# Designing a minibinder against an SRPBCC domain protein

## The starting design

The starting design is a helical minibinder of 94 residues that rests mainly on its third and fourth helices. Its target is an SRPBCC domain-containing protein from Mycobacteriales.

Target sequence: MLAREIRTEVRIAAPPQRVWAVLTDFGTYGQWNPFFVAVTGVAEPGAALSLRTKLFERSTPRNFAVTVRVADPARKLEWGGGLGIPRLMDGVHGFELTADGGGTAVRHYERLTGLLVPPAGRLVSTLEKRYLTLNDALRRRAEQIAP

Starting binder: MPSEEDLSEALDKTDSITNEEAETLAIDVQAYYKAFLEENNLVEENKGMLQALNILVDSFKYGESDDPLTDEQFKSFKEVFRMVKRRFEKLIAQ

Predicted complex (target, then binder):
């Protein structure tokens, strides 16, 4: 099995436009995001992103180059990319936002494919936990309202 | 020395591997490949394969499971090192 999917959900007590603003303000990721500790680029389909990523809480951050696939305001942000070697490892990572009674339901997902996926199986189970932590950080950031 | 022996060939003769052996092998291959790339100023052109090895090593080092590799995991583990070997051979031929 050369493919694994990670699916998480979080409800955020803020409208989708606020959640979108947090997700697409890449320059401030280092202030709140425990997983993507620095991001450069723009939220436009076809744009390159550089993701400085802590795959494990205790590891050094590693840089990944991805391309924005979808940037549908207040509804969906998705990017994808690989290691530049065919069939070795590719990922599609995304956030889907749905309005939910004045708040937002967020589906946060990733699909990983390639030969590296089976032997890095410990990474996949760890990523689920890391994404739950990311979701909580996103919720806290988006729910902050300046007085 | 891994440089004097074909790591891919040695792995092909093995039906299973312990977690400790897999981690040690991944660390040794990562260190050897990285040192070769640095010595020859080839890091930028080969950062994808080096990153694959980094991810693999991190997975063993920081992963939370003591479960042995399944047959499927070990099969793919071996194929990753075949790719490293093939890449290494192409770089030497340049």
């Amino acid at each position: 099995m050369l493919a694994r999917e990670i699916r998480t959900e979080v409800r955020i007590a803020a409208p989708p436009q606020r959640v979108w603003a947090v997700l697409t303000d890449f320059g401030t990721y280092g202030q709140w995001n425990p997983f993507f500790v620095a991001v450069t680029g723009v939220a436009e389909p076809g744009a390159a992103l550089s993701l400085r990523t802590k795959l494990f809480e205790r590891s050094t951050p590693r840089n990944f180059a991805v391309t924005v696939r979808v940037a549908d305001p207040a509804r969906k942000l998705e990017w994808g990319g690989g290691l530049g070697i065919p069939r070795l490892m590719d990922g599609v990572h995304g956030f889907e936002l749905t309005a939910d009674g004045g708040g937002t339901a967020v589906r946060h997902y990733e699909r990983l494919t390639g030969l590296l996926v089976p032997p890095a199986g410990r990474l996949v189970s760890t990523l689920e936990k890391r994404y739950l932590t990311l979701n909580d950080a996103l919720r806290r950031r988006a729910e902050q309202i300046a007085p | 020395m891994p440089s004097e022996e074909d790591l891919s060939e040695a792995l092909d003769k093995t039906d299973s591997i312990t977690n400790e052996e897999a981690e040690t092998l991944a660390i040794d291959v990562q260190a050897y490949y990285k040192a070769f790339l640095e010595e020859n100023n080839l890091v930028e052109e080969n950062k994808g394969m080096l990153q694959a090895l980094n991810i693999l090593v991190d997975s063993f080092k920081y992963g939370e499971s003591d479960d042995p590799l399944t047959d499927e995991q070990f099969k793919s583990f071996k194929e990753v090192f075949r790719m490293v070997k093939r890449r290494f051979e192409k770089l030497i031929a340049q």

Every structure and effect described here comes from a model's prediction of the interface, not from measurement.

Binder helix 3 lies across the target's nonpolar F64, L83, L88 and L116, and its D58 forms a salt bridge with target R62. The following loop hydrogen-bonds to target R122, and helix 4 covers target L115, P118 and P119. Each trial changes binder residues in the baseline, the best design so far.

## Trial 1: L56->F and M83->F

L56 in helix 3 touches target L116 and P119, while M83 in helix 4 touches target L88. The calculation disfavors the pair. F56 keeps the same partners and F83 adds target I85 and R87, but binder S59 loses its hydrogen bond to the target L123 backbone. The bulky rings may displace helix 3.

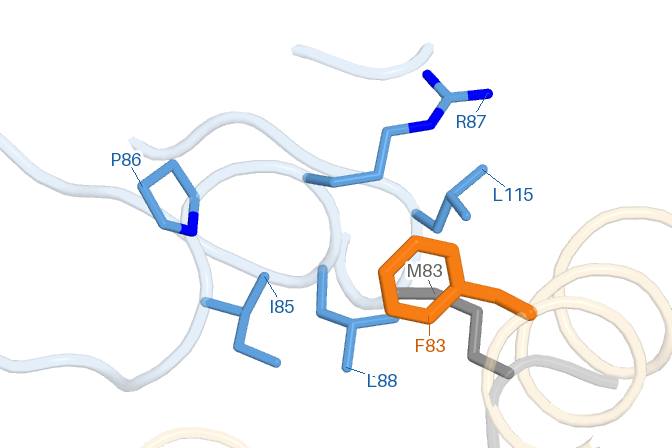
M83->F near target I85, R87 and L88, with the old side chain gray, the new one orange and target residues blue. Dashes in these pictures mark polar contacts in a single prediction; the text counts only contacts that most of the models share.

## Trial 2: L56->R and Q73->E

Besides replacing L56, this trial changes Q73 in helix 4, which hydrogen-bonds to the backbone of target P118. The variant underperforms badly in silico. E73 trades that bond for a salt bridge with target R122, and R56 only grazes target L116 and P118. A charge probably suits this nonpolar patch poorly.

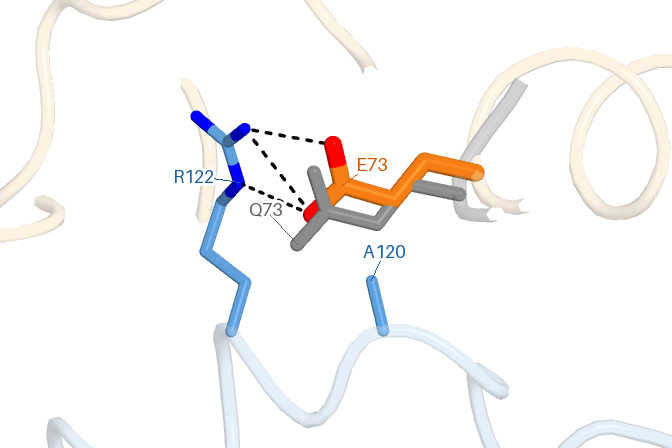
Q73->E near target A120 and R122, with the old binder overlaid on the new pose.

## Trial 3: N54->D and G63->N

N54 in helix 3 rests against target R62, and G63 in the loop skims target F56, R122 and T126. By the model, the result is less likely to bind. D54 gains a salt bridge with target R62 and N63 meets target R122, yet binder S59 loses its hydrogen bond. The loop may need glycine's flexibility.

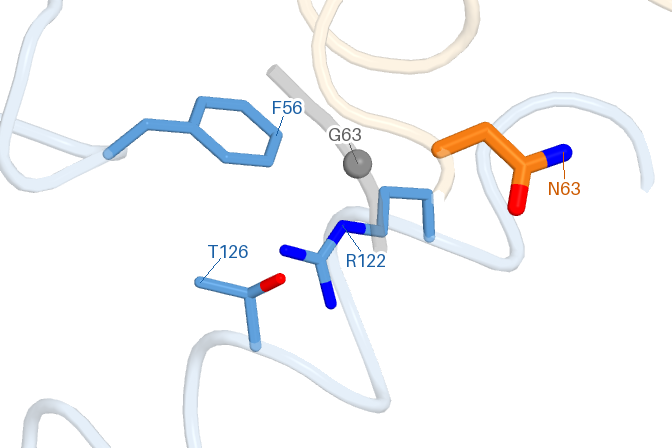
G63->N beside target F56, R122 and T126.

## Trial 4: N19->K and M49->L

N19 in helix 2 hydrogen-bonds to target R122, and M49 in helix 3 contacts target I85 and L88. This pair is favored by the calculation and becomes the baseline. K19 has no lasting partner, and L49 retains only target I85. Elsewhere, binder A52 reaches target L116, and binder F60 swaps packing against target R122 for a backbone hydrogen bond. The binder may settle better, though neither change can be credited alone.

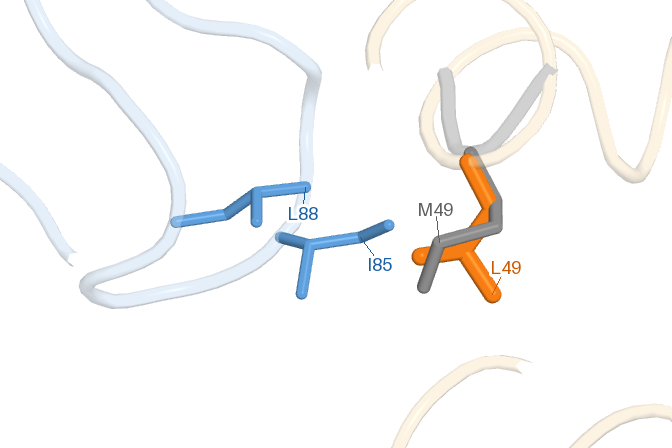
M49->L beside target I85 and L88.

## Trial 5: G63->D and E72->L

G63 lies lightly against target F56 and R122, and E72 in helix 4 brushes target M1, L2 and P118. The variant underperforms in silico. D63 contacts target R122 and L72 meets target L2 and P118, but binder S59 and F60 lose hydrogen bonds and binder E64 loses its salt bridge. Filling position 63 may disturb its neighbors.

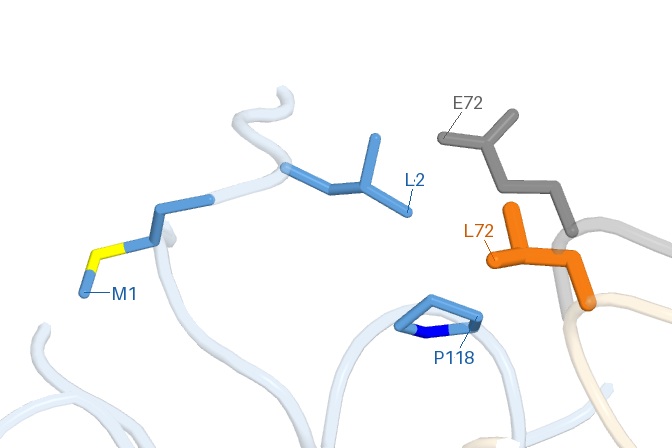
E72->L near target M1, L2 and P118.

## Trial 6: Q51->R and A52->L

In helix 3, Q51 hydrogen-bonds to the target N63 backbone and touches target F64 and L83, while A52 contacts target L88 and L116. The calculation strongly disfavors these changes. No reliable pose emerges, so crowding by the larger side chains is only a guess.

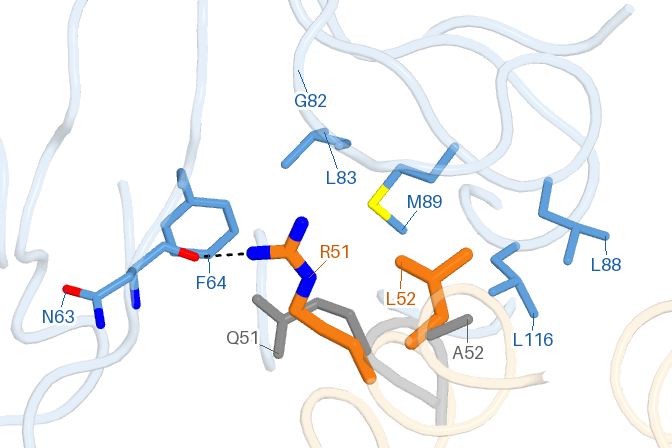
Q51->R and A52->L among target N63, F64, L83, L88 and L116.

## Trial 7: F60->A and G63->A

F60, late in helix 3, bonds through its backbone to target R122, which G63 only brushes. The model rates this design less likely to bind. A63 contacts target R122, but A60 hardly does, and binder S59 and S65 lose hydrogen bonds. Removing either the ring or the glycine could reshape this corner.

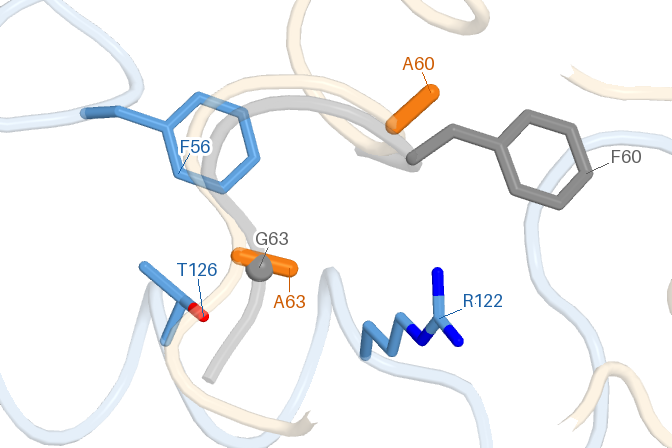
F60->A and G63->A near target F56, R122 and T126.

## Trial 8: Q51->M and N54->E

Q51 bonds to the target N63 backbone, and N54 leans on target R62. Together the changes underperform in silico. M51 gives up that bond while touching target R62, F64 and L83, and E54 forms a salt bridge with target R62. Since binder D58 already pairs with that arginine, another acid may add little.

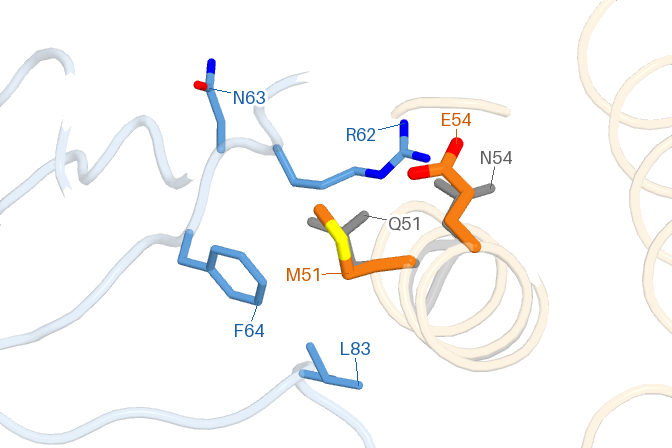
Q51->M and N54->E beside target R62, N63, F64 and L83.

## Trial 9: Q51->M and A52->G

Q51 touches target N63, F64 and L83, and A52 touches target L88 and L116. The calculation finds little difference, so the baseline stays. M51 packs as in trial 8, and G52 makes only faint contact. Both seem tolerable, which casts suspicion on E54 in that trial.

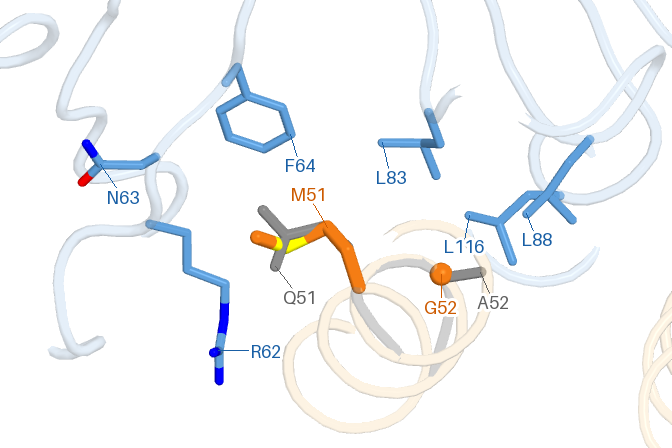
Q51->M and A52->G among target R62, F64, L83, L88 and L116.

## Trial 10: Y62->N and M83->D

Y62 at the end of helix 3 lies against target F56 and S59, while M83 now skims target I85, P86, L88 and L115. By the model, binding becomes far less likely. There is no dependable pose to inspect, but losing aromatic packing or putting an acid beside nonpolar residues could each be costly.

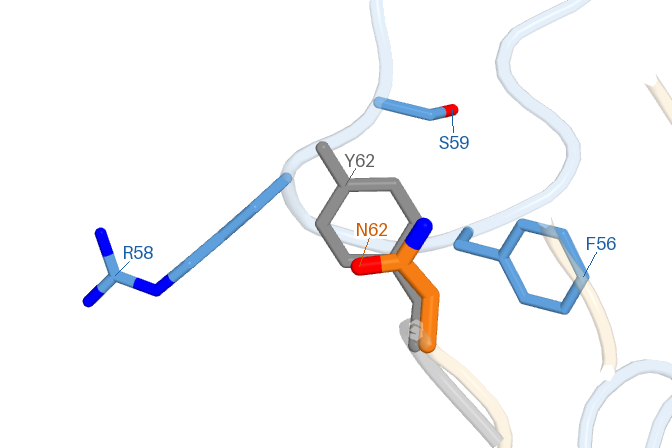
Y62->N near target F56, R58 and S59.

## Trial 11: D67->Y and V80->W

D67 in the loop bonds through its backbone to target R122, and V80 in helix 4 touches target L115. The pair is heavily disfavored by the calculation. Y67 rests on target R122 without the bond, and W80 contacts target L116, which binder I55 loses. Tryptophan may push helix 3 aside.

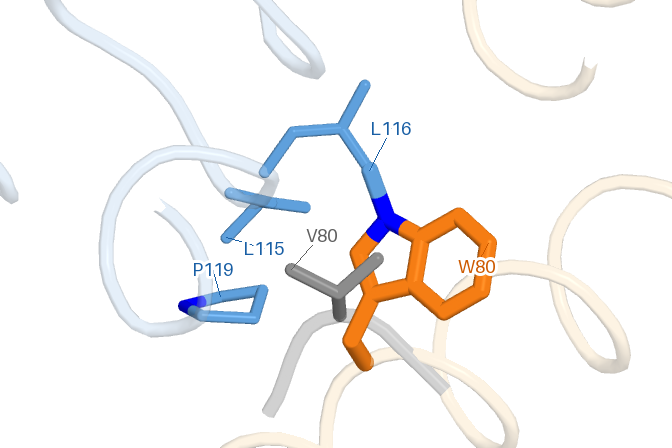
V80->W near target L115, L116 and P119, with the old binder overlaid on the new pose.

## Trial 12: E64->A and M83->L

E64 in the loop forms a salt bridge with target K129, and M83 sits loosely beside target L88 and L115. In silico the variant performs about as well as the baseline, which is kept. A64 and L83 make only marginal contact, suggesting that the salt bridge is dispensable.

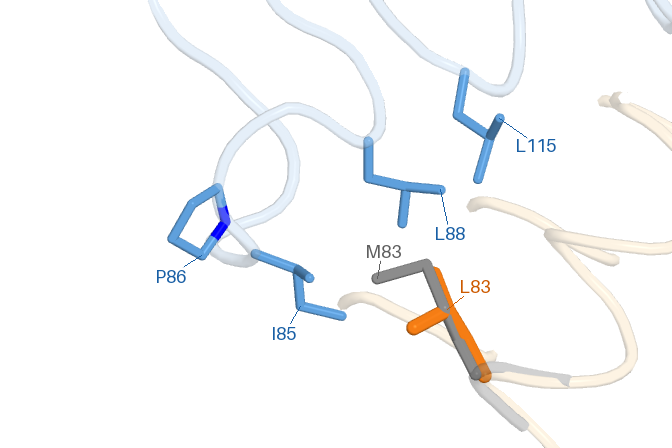
M83->L near target I85, P86, L88 and L115.

## Trial 13: Q73->H and F77->N

In helix 4, Q73 bonds to target P118 and F77 lies against target P119. This design is much less likely to bind, by the model. Both new residues scarcely reach target P119, and binder A52, I55 and S59 lose packing. Helix 4's hold on the prolines probably helps position helix 3.

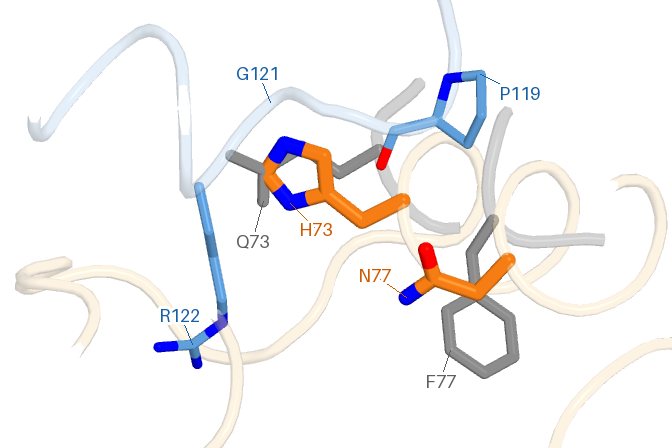
Q73->H and F77->N near target P119, G121 and R122, with the old binder overlaid on the new pose.

## Trial 14: L56->K and G63->A

L56 contacts target P119, and G63 grazes target F56 and R122. The variant falls far behind in silico and has no trustworthy pose. As in trial 2, a charge at 56 is a plausible cause, although A63 may contribute.

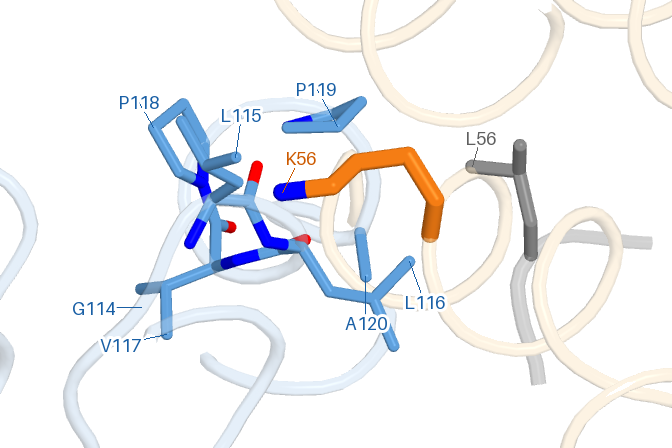
L56->K near target L116, P118 and P119, with the variant overlaid on the earlier design's pose.

## Trial 15: D58->N and V80->S

D58 touches target F56 and pairs with target R62, while V80 rests on target L115. The calculation strongly disfavors the result. The pose is too uncertain to read, but the changes remove both a salt bridge's charge and a nonpolar side chain.

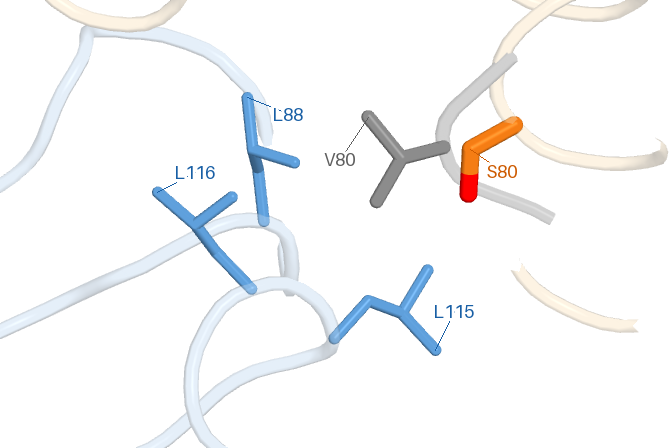
V80->S near target L88, L115 and L116, with the variant overlaid on the earlier design's pose.

## Trial 16: A52->G and S59->N

A52 touches target L88 and L116, and S59 in helix 3 contacts target A120 and bonds to the target L123 backbone. This variant outperforms the baseline in silico and replaces it. G52 makes little contact, while N59 hydrogen-bonds to the backbone of target P119, R122 and L123. An amide reaches farther than a hydroxyl and can both donate and accept bonds. Given trial 9, N59 is the likelier contributor, though it is never tested alone.

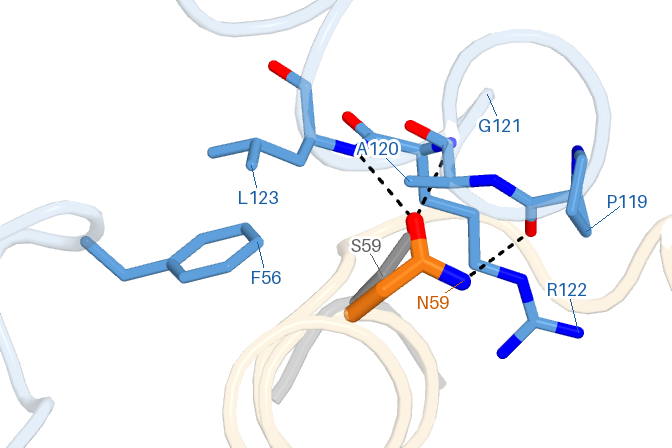
S59->N among target P119, A120, G121, R122 and L123.

## The final design

The best design carries N19->K, M49->L, A52->G and S59->N. By the model, it is far more likely to bind than the start, and its interface is predicted with confidence.

Final binder: MPSEEDLSEALDKTDSITKEEAETLAIDVQAYYKAFLEENNLVEENKGLLQGLNILVDNFKYGESDDPLTDEQFKSFKEVFRMVKRRFEKLIAQ

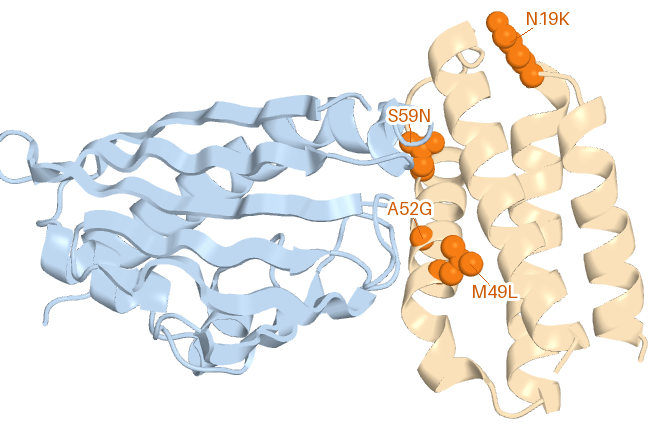
The final complex, with the target pale blue, the binder pale orange and side chains that differ from the start as orange spheres.

## What this target wants

Because the changes come in pairs, preferences at single positions are inferences. The predictions favor medium-sized nonpolar side chains at binder positions 55, 56 and 80, covering target L83, L88, L115, L116 and P119. They also favor aromatic binder residues at 62 and 77, against target F56 and P119 respectively.

Around this core, the favored binder has N59 and Q73 bonding to target backbone, D58 pairing with target R62, and backbone bonds from positions 60, 65 and 67 to target R122. Position 51 appears to accept glutamine or methionine, 52 looks best kept small, and 63 best left as glycine.

The predictions argue against charge at binder positions 56 and 83, added bulk at 52, 56 and 80, and extra acids beside target R62. New contacts tend not to pay when existing hydrogen bonds or packing are lost with them.